Biochemist: Which surface does the binder cover on our target, the UPF0102 protein CMM74_00840 from Alphaproteobacteria?

The target's sequence: MALSVGKKEYRARYQAWQFGLIAEGLAALMLRLKGYRILARRFRTPSGEIDLAAGRDRTVAFLEVKARSNFTAAAAVTATQHRRIERAAELFLAQYPKFHGFDYHFDLVAVMPWRLPRHLPDAWRQDM

The starting minibinder, 63 residues long: DKEKKIKQIMKDLKKDFIIILKEIEEEEGGEGEEEKEELKKYVIFVFIQYKQQLKKLLKKLKK

Structural biologist: Its two helices cover a largely nonpolar helical face of the target, from Gln18 to Leu33, and the loop around Trp114. All structures and binding effects here are computed, not measured.

Biochemist: What do the binder replacements Ile20Leu, Glu27Ala and Tyr42Phe do?

Structural biologist: Ile20 lies against target Ile22 and Gly25; Glu27 grazes Trp17 and Leu21. Tyr42 nestles among Phe19, Leu26, Pro113 and Trp114, hydrogen-bonding to the target's backbone. The trio is predicted to improve binding and becomes the working design. Leu20 adds target Leu26, while Phe42 loses the hydrogen bonds but adds Ile22. Closer nonpolar packing may outweigh that loss.

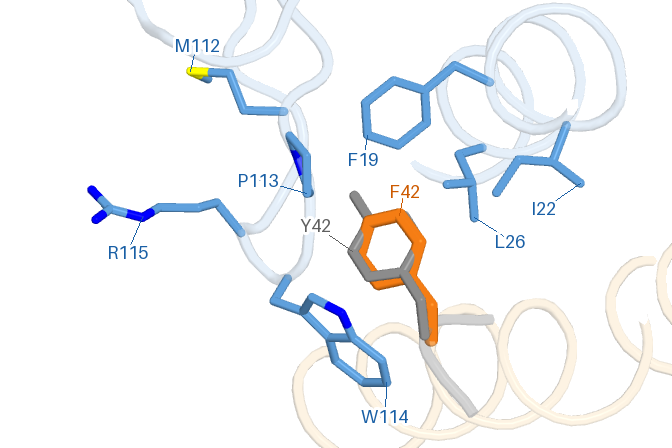
Tyr42Phe near target Phe19, Leu26 and Trp114, with the old side chain gray, the new one orange and target residues blue. Dashes in these pictures mark polar contacts in a single prediction; the text counts only contacts that most of the models share.

Biochemist: And Lys5Arg, in the first helix?

Structural biologist: Lys5 has no lasting target contact. The replacement outperforms in silico and is kept. Arg5 just reaches target Gly35, perhaps because its longer side chain can approach the backbone there.

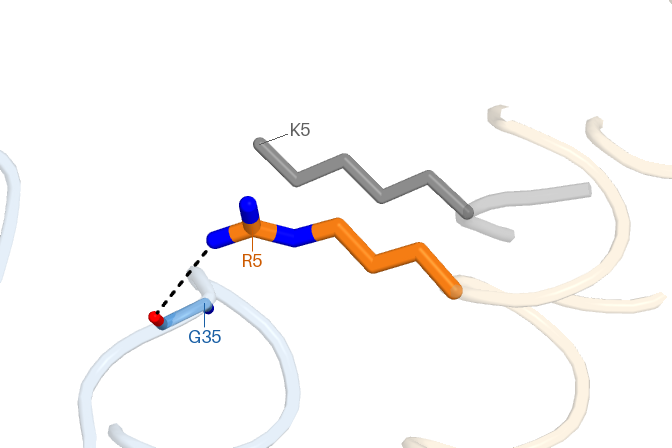
Lys5Arg beside target Gly35.

Biochemist: What about Val43Phe, Tyr50Phe and Leu54Gln, in the second helix?

Structural biologist: Val43 touches target Ile22, Tyr50 spans Leu29, Met30, Leu33 and Leu116, and Leu54 meets Leu33. This design is predicted to bind far worse, with no reliable placement. Crowding at 43, the missing hydroxyl or polarity at 54 could each contribute.

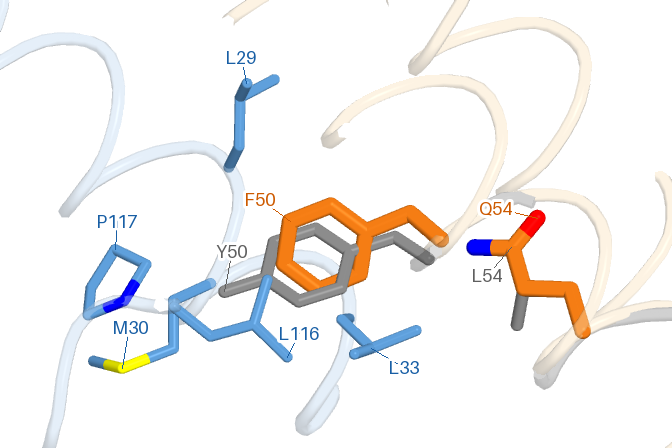
Tyr50Phe and Leu54Gln overlaid near target Leu29, Met30 and Leu33.

Biochemist: How do Ile19Met, Glu28Asp and Glu37Lys fare?

Structural biologist: Only Glu28 reaches the target, brushing Trp17. Together they are predicted to improve binding, so all three stay. Met19 skims target Arg41, and binder Ala27 shifts from Trp17 to Leu21. Such small changes leave the gain unexplained.

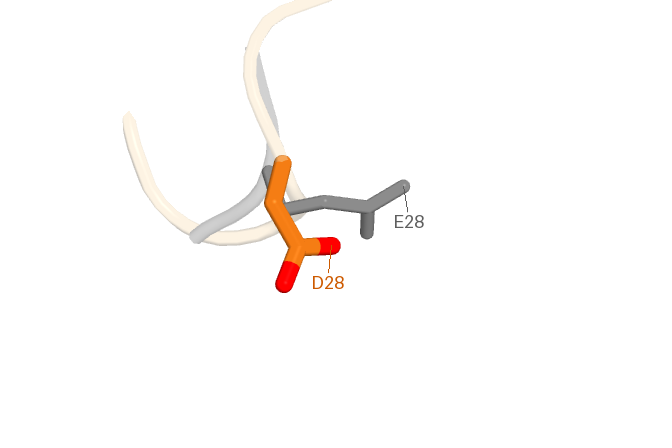
Glu28Asp overlaid, with no target residue close enough to draw.

Biochemist: Suppose we take Asp12Glu, Ala27Val and Gln53Leu?

Structural biologist: Asp12 rests on target Arg32 and Ala27 on Leu21, while Gln53 grazes Leu33 and Leu116. The combination underperforms in silico and is dropped. Glu12 only brushes Arg32, Val27 loses Leu21, and Leu53 loses Leu116. The larger side chains at 12 and 27 may fit less well.

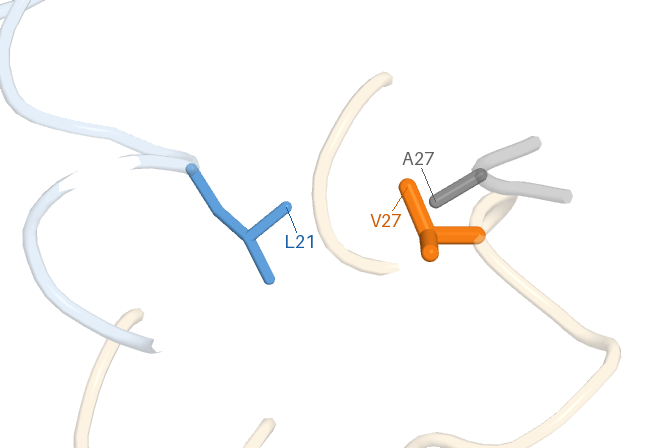
Ala27Val beside target Leu21.

Biochemist: Then Ile24Arg, Phe42Leu and Gln53Met?

Structural biologist: Ile24 covers target Ile22, Phe42 fills the hollow between Phe19, Leu26 and Trp114, and Gln53 lightly meets Leu33 and Leu116. These are predicted to impair binding severely, leaving the binder's position uncertain. Arginine brings charge to a nonpolar contact, and leucine may underfill the hollow.

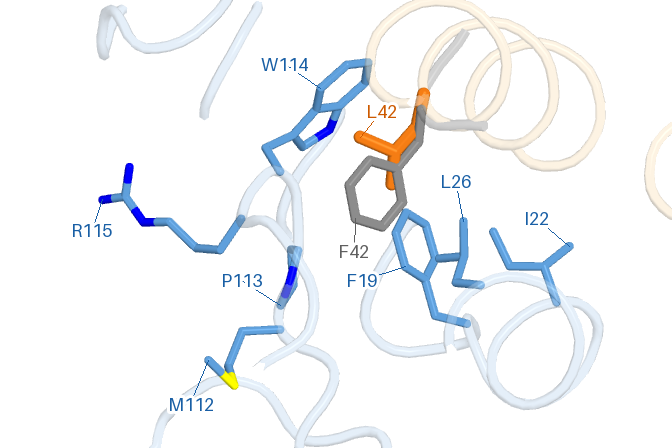
Phe42Leu overlaid among target Phe19, Leu26 and Trp114.

Biochemist: What happens with Leu20Gln, Glu31Val and Glu35Asp?

Structural biologist: Leu20 sits on target Ile22, Gly25 and Leu26; Glu31 and Glu35 skim Leu21 and Gln18, respectively. The design underperforms badly in silico, without a dependable binding mode. I suspect the polar amide at 20, which would be buried without obvious hydrogen-bond partners.

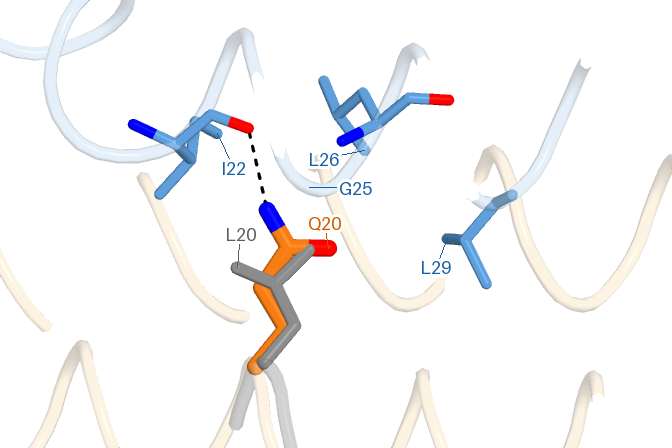
Leu20Gln near target Ile22, Gly25 and Leu26.

Biochemist: And Leu39Arg by itself?

Structural biologist: Leu39 leans on target Ile22. The variant is predicted to bind much worse, and no convincing complex emerges. This replacement alone is responsible, probably because a long, charged side chain suits that greasy patch poorly.

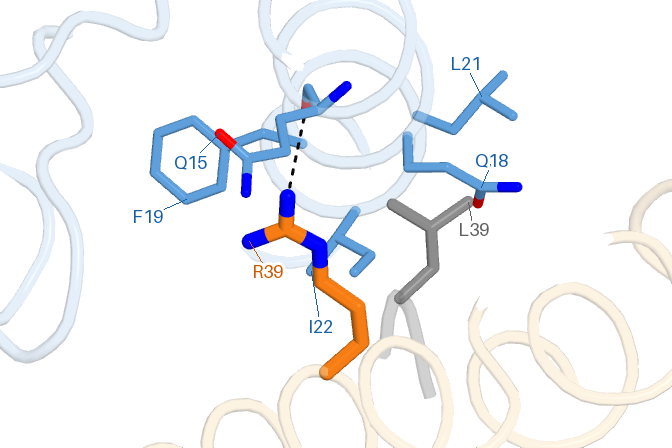
Leu39Arg near target Gln18, Phe19 and Ile22.

Biochemist: What of Asp12Gln with Glu38Ser?

Structural biologist: Asp12 contacts target Arg32; Glu38 brushes Gln15 and Trp114. The pair is predicted to impair binding greatly. Gln12 only grazes Arg32, and Ser38 retains a light touch on Trp114. Losing negative charge beside the arginine may matter, though the contacts hardly explain so large a drop.

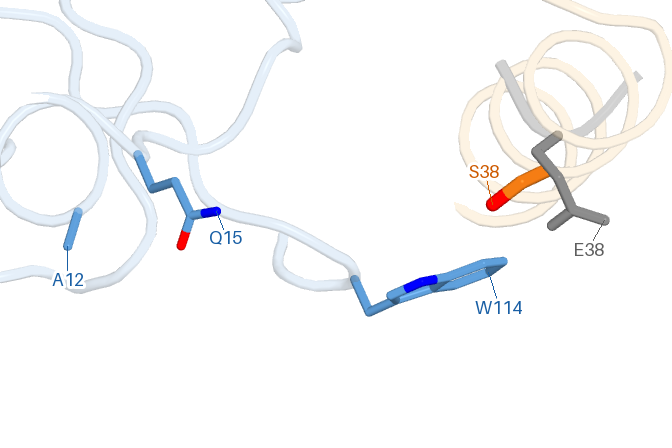
Glu38Ser near target Gln15 and Trp114.

Biochemist: How about Ile9Leu and Leu20Phe?

Structural biologist: Ile9 meets target Leu33, and Leu20 covers Ile22, Gly25 and Leu26. This design is predicted to bind worse. Leu9 adds Arg32 and Phe20 keeps the same partners, but the binder shifts: its Leu13 leaves target Leu29, and the salt bridge to Arg32 passes from Asp16 to Asp12. The ring may be too bulky over Gly25.

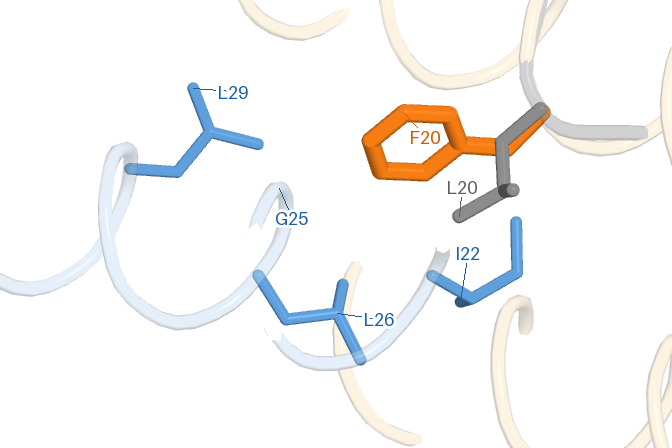
Leu20Phe overlaid near target Ile22, Gly25 and Leu26.

Biochemist: And Leu39Phe, Val46Phe and Gln53Gly?

Structural biologist: Leu39 touches target Ile22, Val46 tucks against Leu26, Leu116 and Pro117, and Gln53 skims Leu33 and Leu116. The set underperforms by a wide margin in silico and cannot be placed reliably. Two new rings could overcrowd the interface, and glycine could weaken the helix.

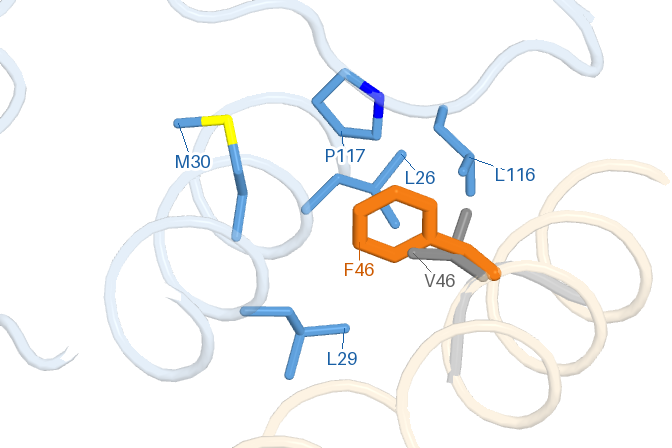
Val46Phe overlaid near target Leu26, Leu116 and Pro117.

Biochemist: Where do Leu20Val, Glu35Gln and Phe42Lys lead?

Structural biologist: Leu20 and Phe42 share target Ile22 and Leu26, while Glu35 brushes Gln18. The design is predicted to bind far worse, its orientation unresolved. Valine may fall short, and lysine would put charge among nonpolar rings.

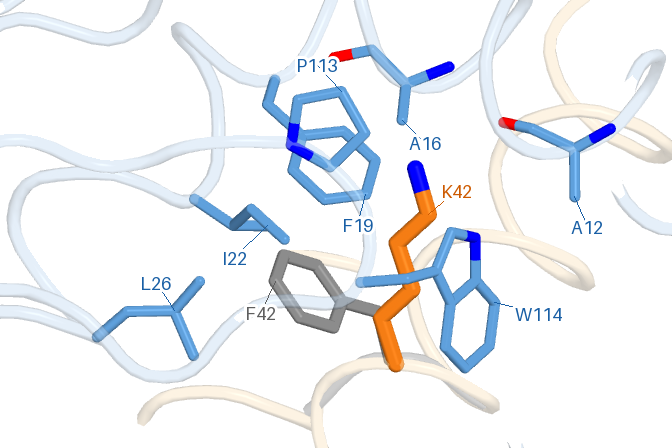
Phe42Lys overlaid among target Phe19, Leu26 and Trp114.

Biochemist: What about Glu38Pro and Phe45Arg?

Structural biologist: Glu38 grazes target Gln15 and Trp114, and Phe45 rests on Trp114. The pair outperforms in silico and joins the working design. Pro38 now lies against Trp114, Arg45 has no steady partner, and binder Asp12 gains a salt bridge to Arg32. Proline often stacks well on tryptophan, which may offset the lost phenylalanine contact.

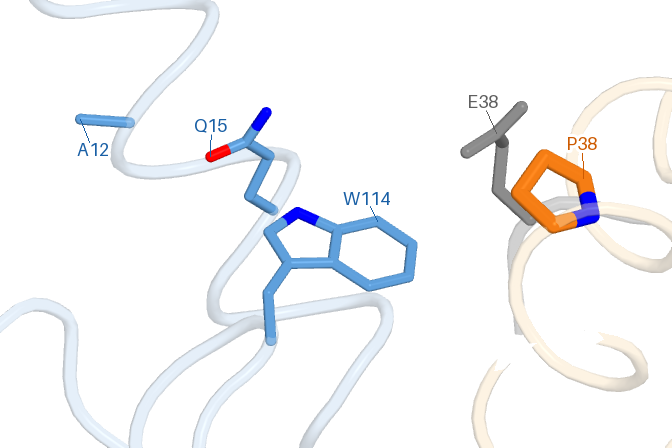
Glu38Pro near target Gln15 and Trp114.

Biochemist: And Glu26Asp, Glu31Met and Phe47Tyr?

Structural biologist: None of the old residues holds a steady target contact at this stage. The three are predicted to improve binding and are carried forward. Only Met31 gains a partner, reaching from the binder's loop to target Gln18. It may extend the interface, though its contribution isn't isolated.

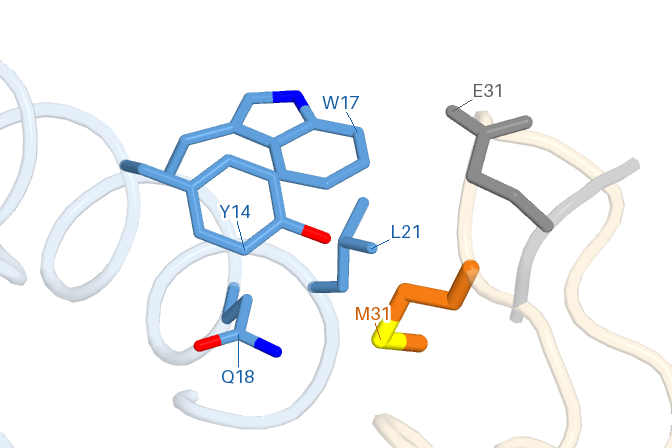
Glu31Met overlaid near target Tyr14, Trp17 and Gln18.

Biochemist: What do Ile9Val, Leu13Asp and Phe42Tyr do?

Structural biologist: Ile9 skims target Arg32 and Gly35, Leu13 covers Leu29, and Phe42 sits by Phe19, Leu26 and Trp114. They are predicted to impair binding sharply, with no trustworthy arrangement. The starting design accommodates Tyr42, so aspartate against target Leu29 is the likelier cause.

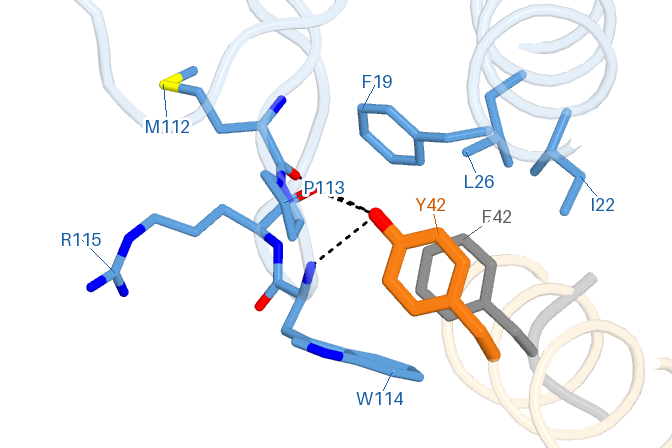
Phe42Tyr among target Phe19, Leu26 and Trp114.

Biochemist: How does Leu20Ile with Tyr50Ser compare?

Structural biologist: Leu20 touches target Ile22, Gly25 and Leu26; Tyr50 spans Leu29, Met30, Leu33 and Leu116. The pair underperforms heavily in silico. Ile20 loses Ile22, and Ser50 keeps only Leu33. Serine is probably too small to cover that broad nonpolar patch.

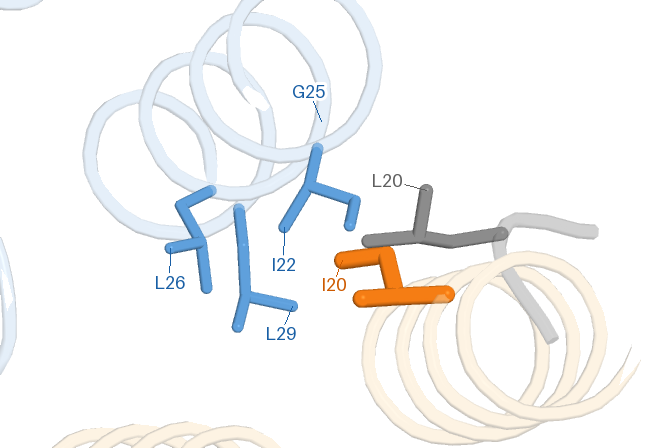
Leu20Ile near target Ile22, Gly25 and Leu26.

Biochemist: And Leu20Phe alongside Glu35His and Pro38Val?

Structural biologist: Leu20 has those same partners, Glu35 now lies on target Tyr14, and Pro38 on Trp114. This design is predicted to bind much worse, with no clear placement. Bulk at 20 is again suspect, but both other contacts could suffer too.

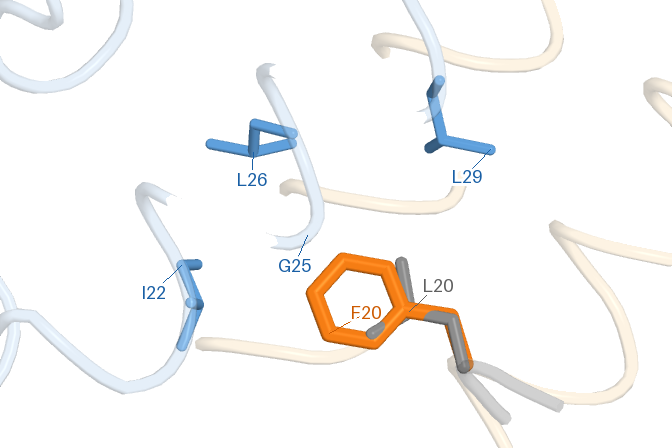
Leu20Phe near target Ile22, Gly25 and Leu26.

Biochemist: What about Phe17Lys and Phe42Glu?

Structural biologist: Phe17 brushes target Leu29, and Phe42 occupies the hollow beside Trp114. The replacements are predicted to impair binding severely, and the modelled complex is unreliable. Both swap rings for charges, which is probably costliest in the hollow.

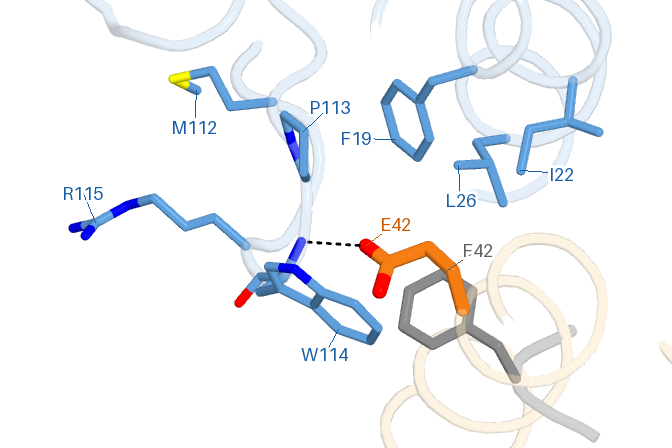
Phe42Glu among target Phe19, Leu26 and Trp114.

Biochemist: And Asp12Glu, Phe17Leu and Tyr50His?

Structural biologist: Asp12 forms a salt bridge with target Arg32, Phe17 skims Leu29, and Tyr50 covers the patch around Met30. The design underperforms greatly in silico and finds no settled position. Histidine is smaller and more polar than tyrosine, and glutamate may misalign the bridge.

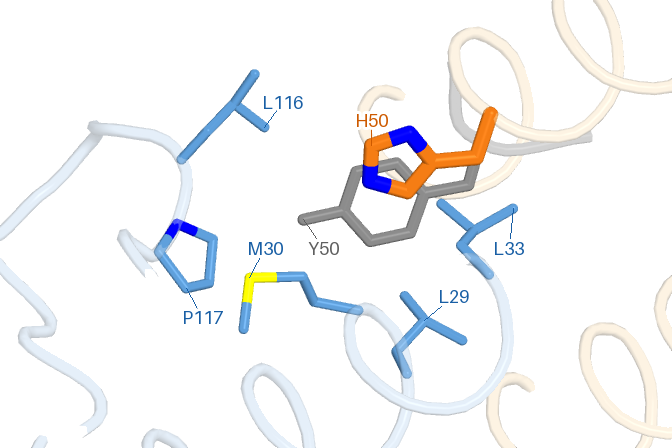
Tyr50His near target Leu29, Met30 and Leu33.

Biochemist: Which design comes out best overall?

Structural biologist: The working design completed by Glu26Asp, Glu31Met and Phe47Tyr. It is predicted to bind far better than the start, with a confidently modelled interface.

Its sequence: DKEKRIKQIMKDLKKDFIMLLKEIEDADGGMGEEEKKPLKKFVIRVYIQYKQQLKKLLKKLKK

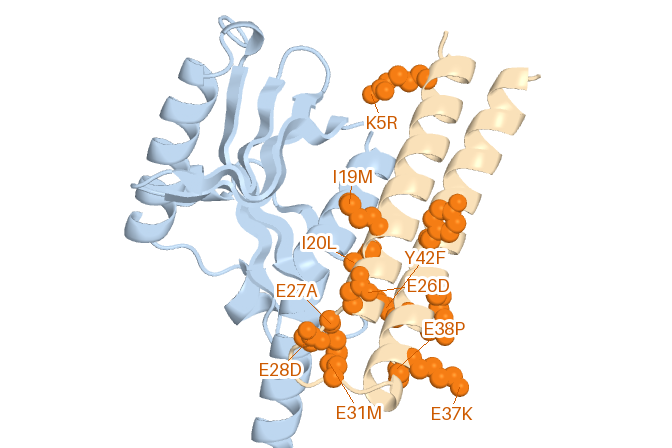
The final complex, with the target pale blue, the binder pale orange and side chains differing from the start as orange spheres.

Biochemist: So what does this target want from a binder?

Structural biologist: The predictions favor a closely fitted nonpolar center: binder Leu20 over target Gly25, Phe42 between Phe19, Leu26 and Trp114, and Tyr50 across Leu29, Met30 and Leu33. Aliphatic side chains at binder positions 13, 24, 39, 46 and 54 complete it.

Around the rim, they favor binder Asp12 and Asp16 pairing with target Arg32, Arg5 hydrogen-bonding to the Gly35 backbone, Pro38 on Trp114 and Met31 on Gln18.

They disfavor charge in the center, most clearly arginine at binder position 39. Extra bulk at 20 or 46 and smaller side chains at 42 or 50 also look best avoided, though that evidence comes from combined replacements.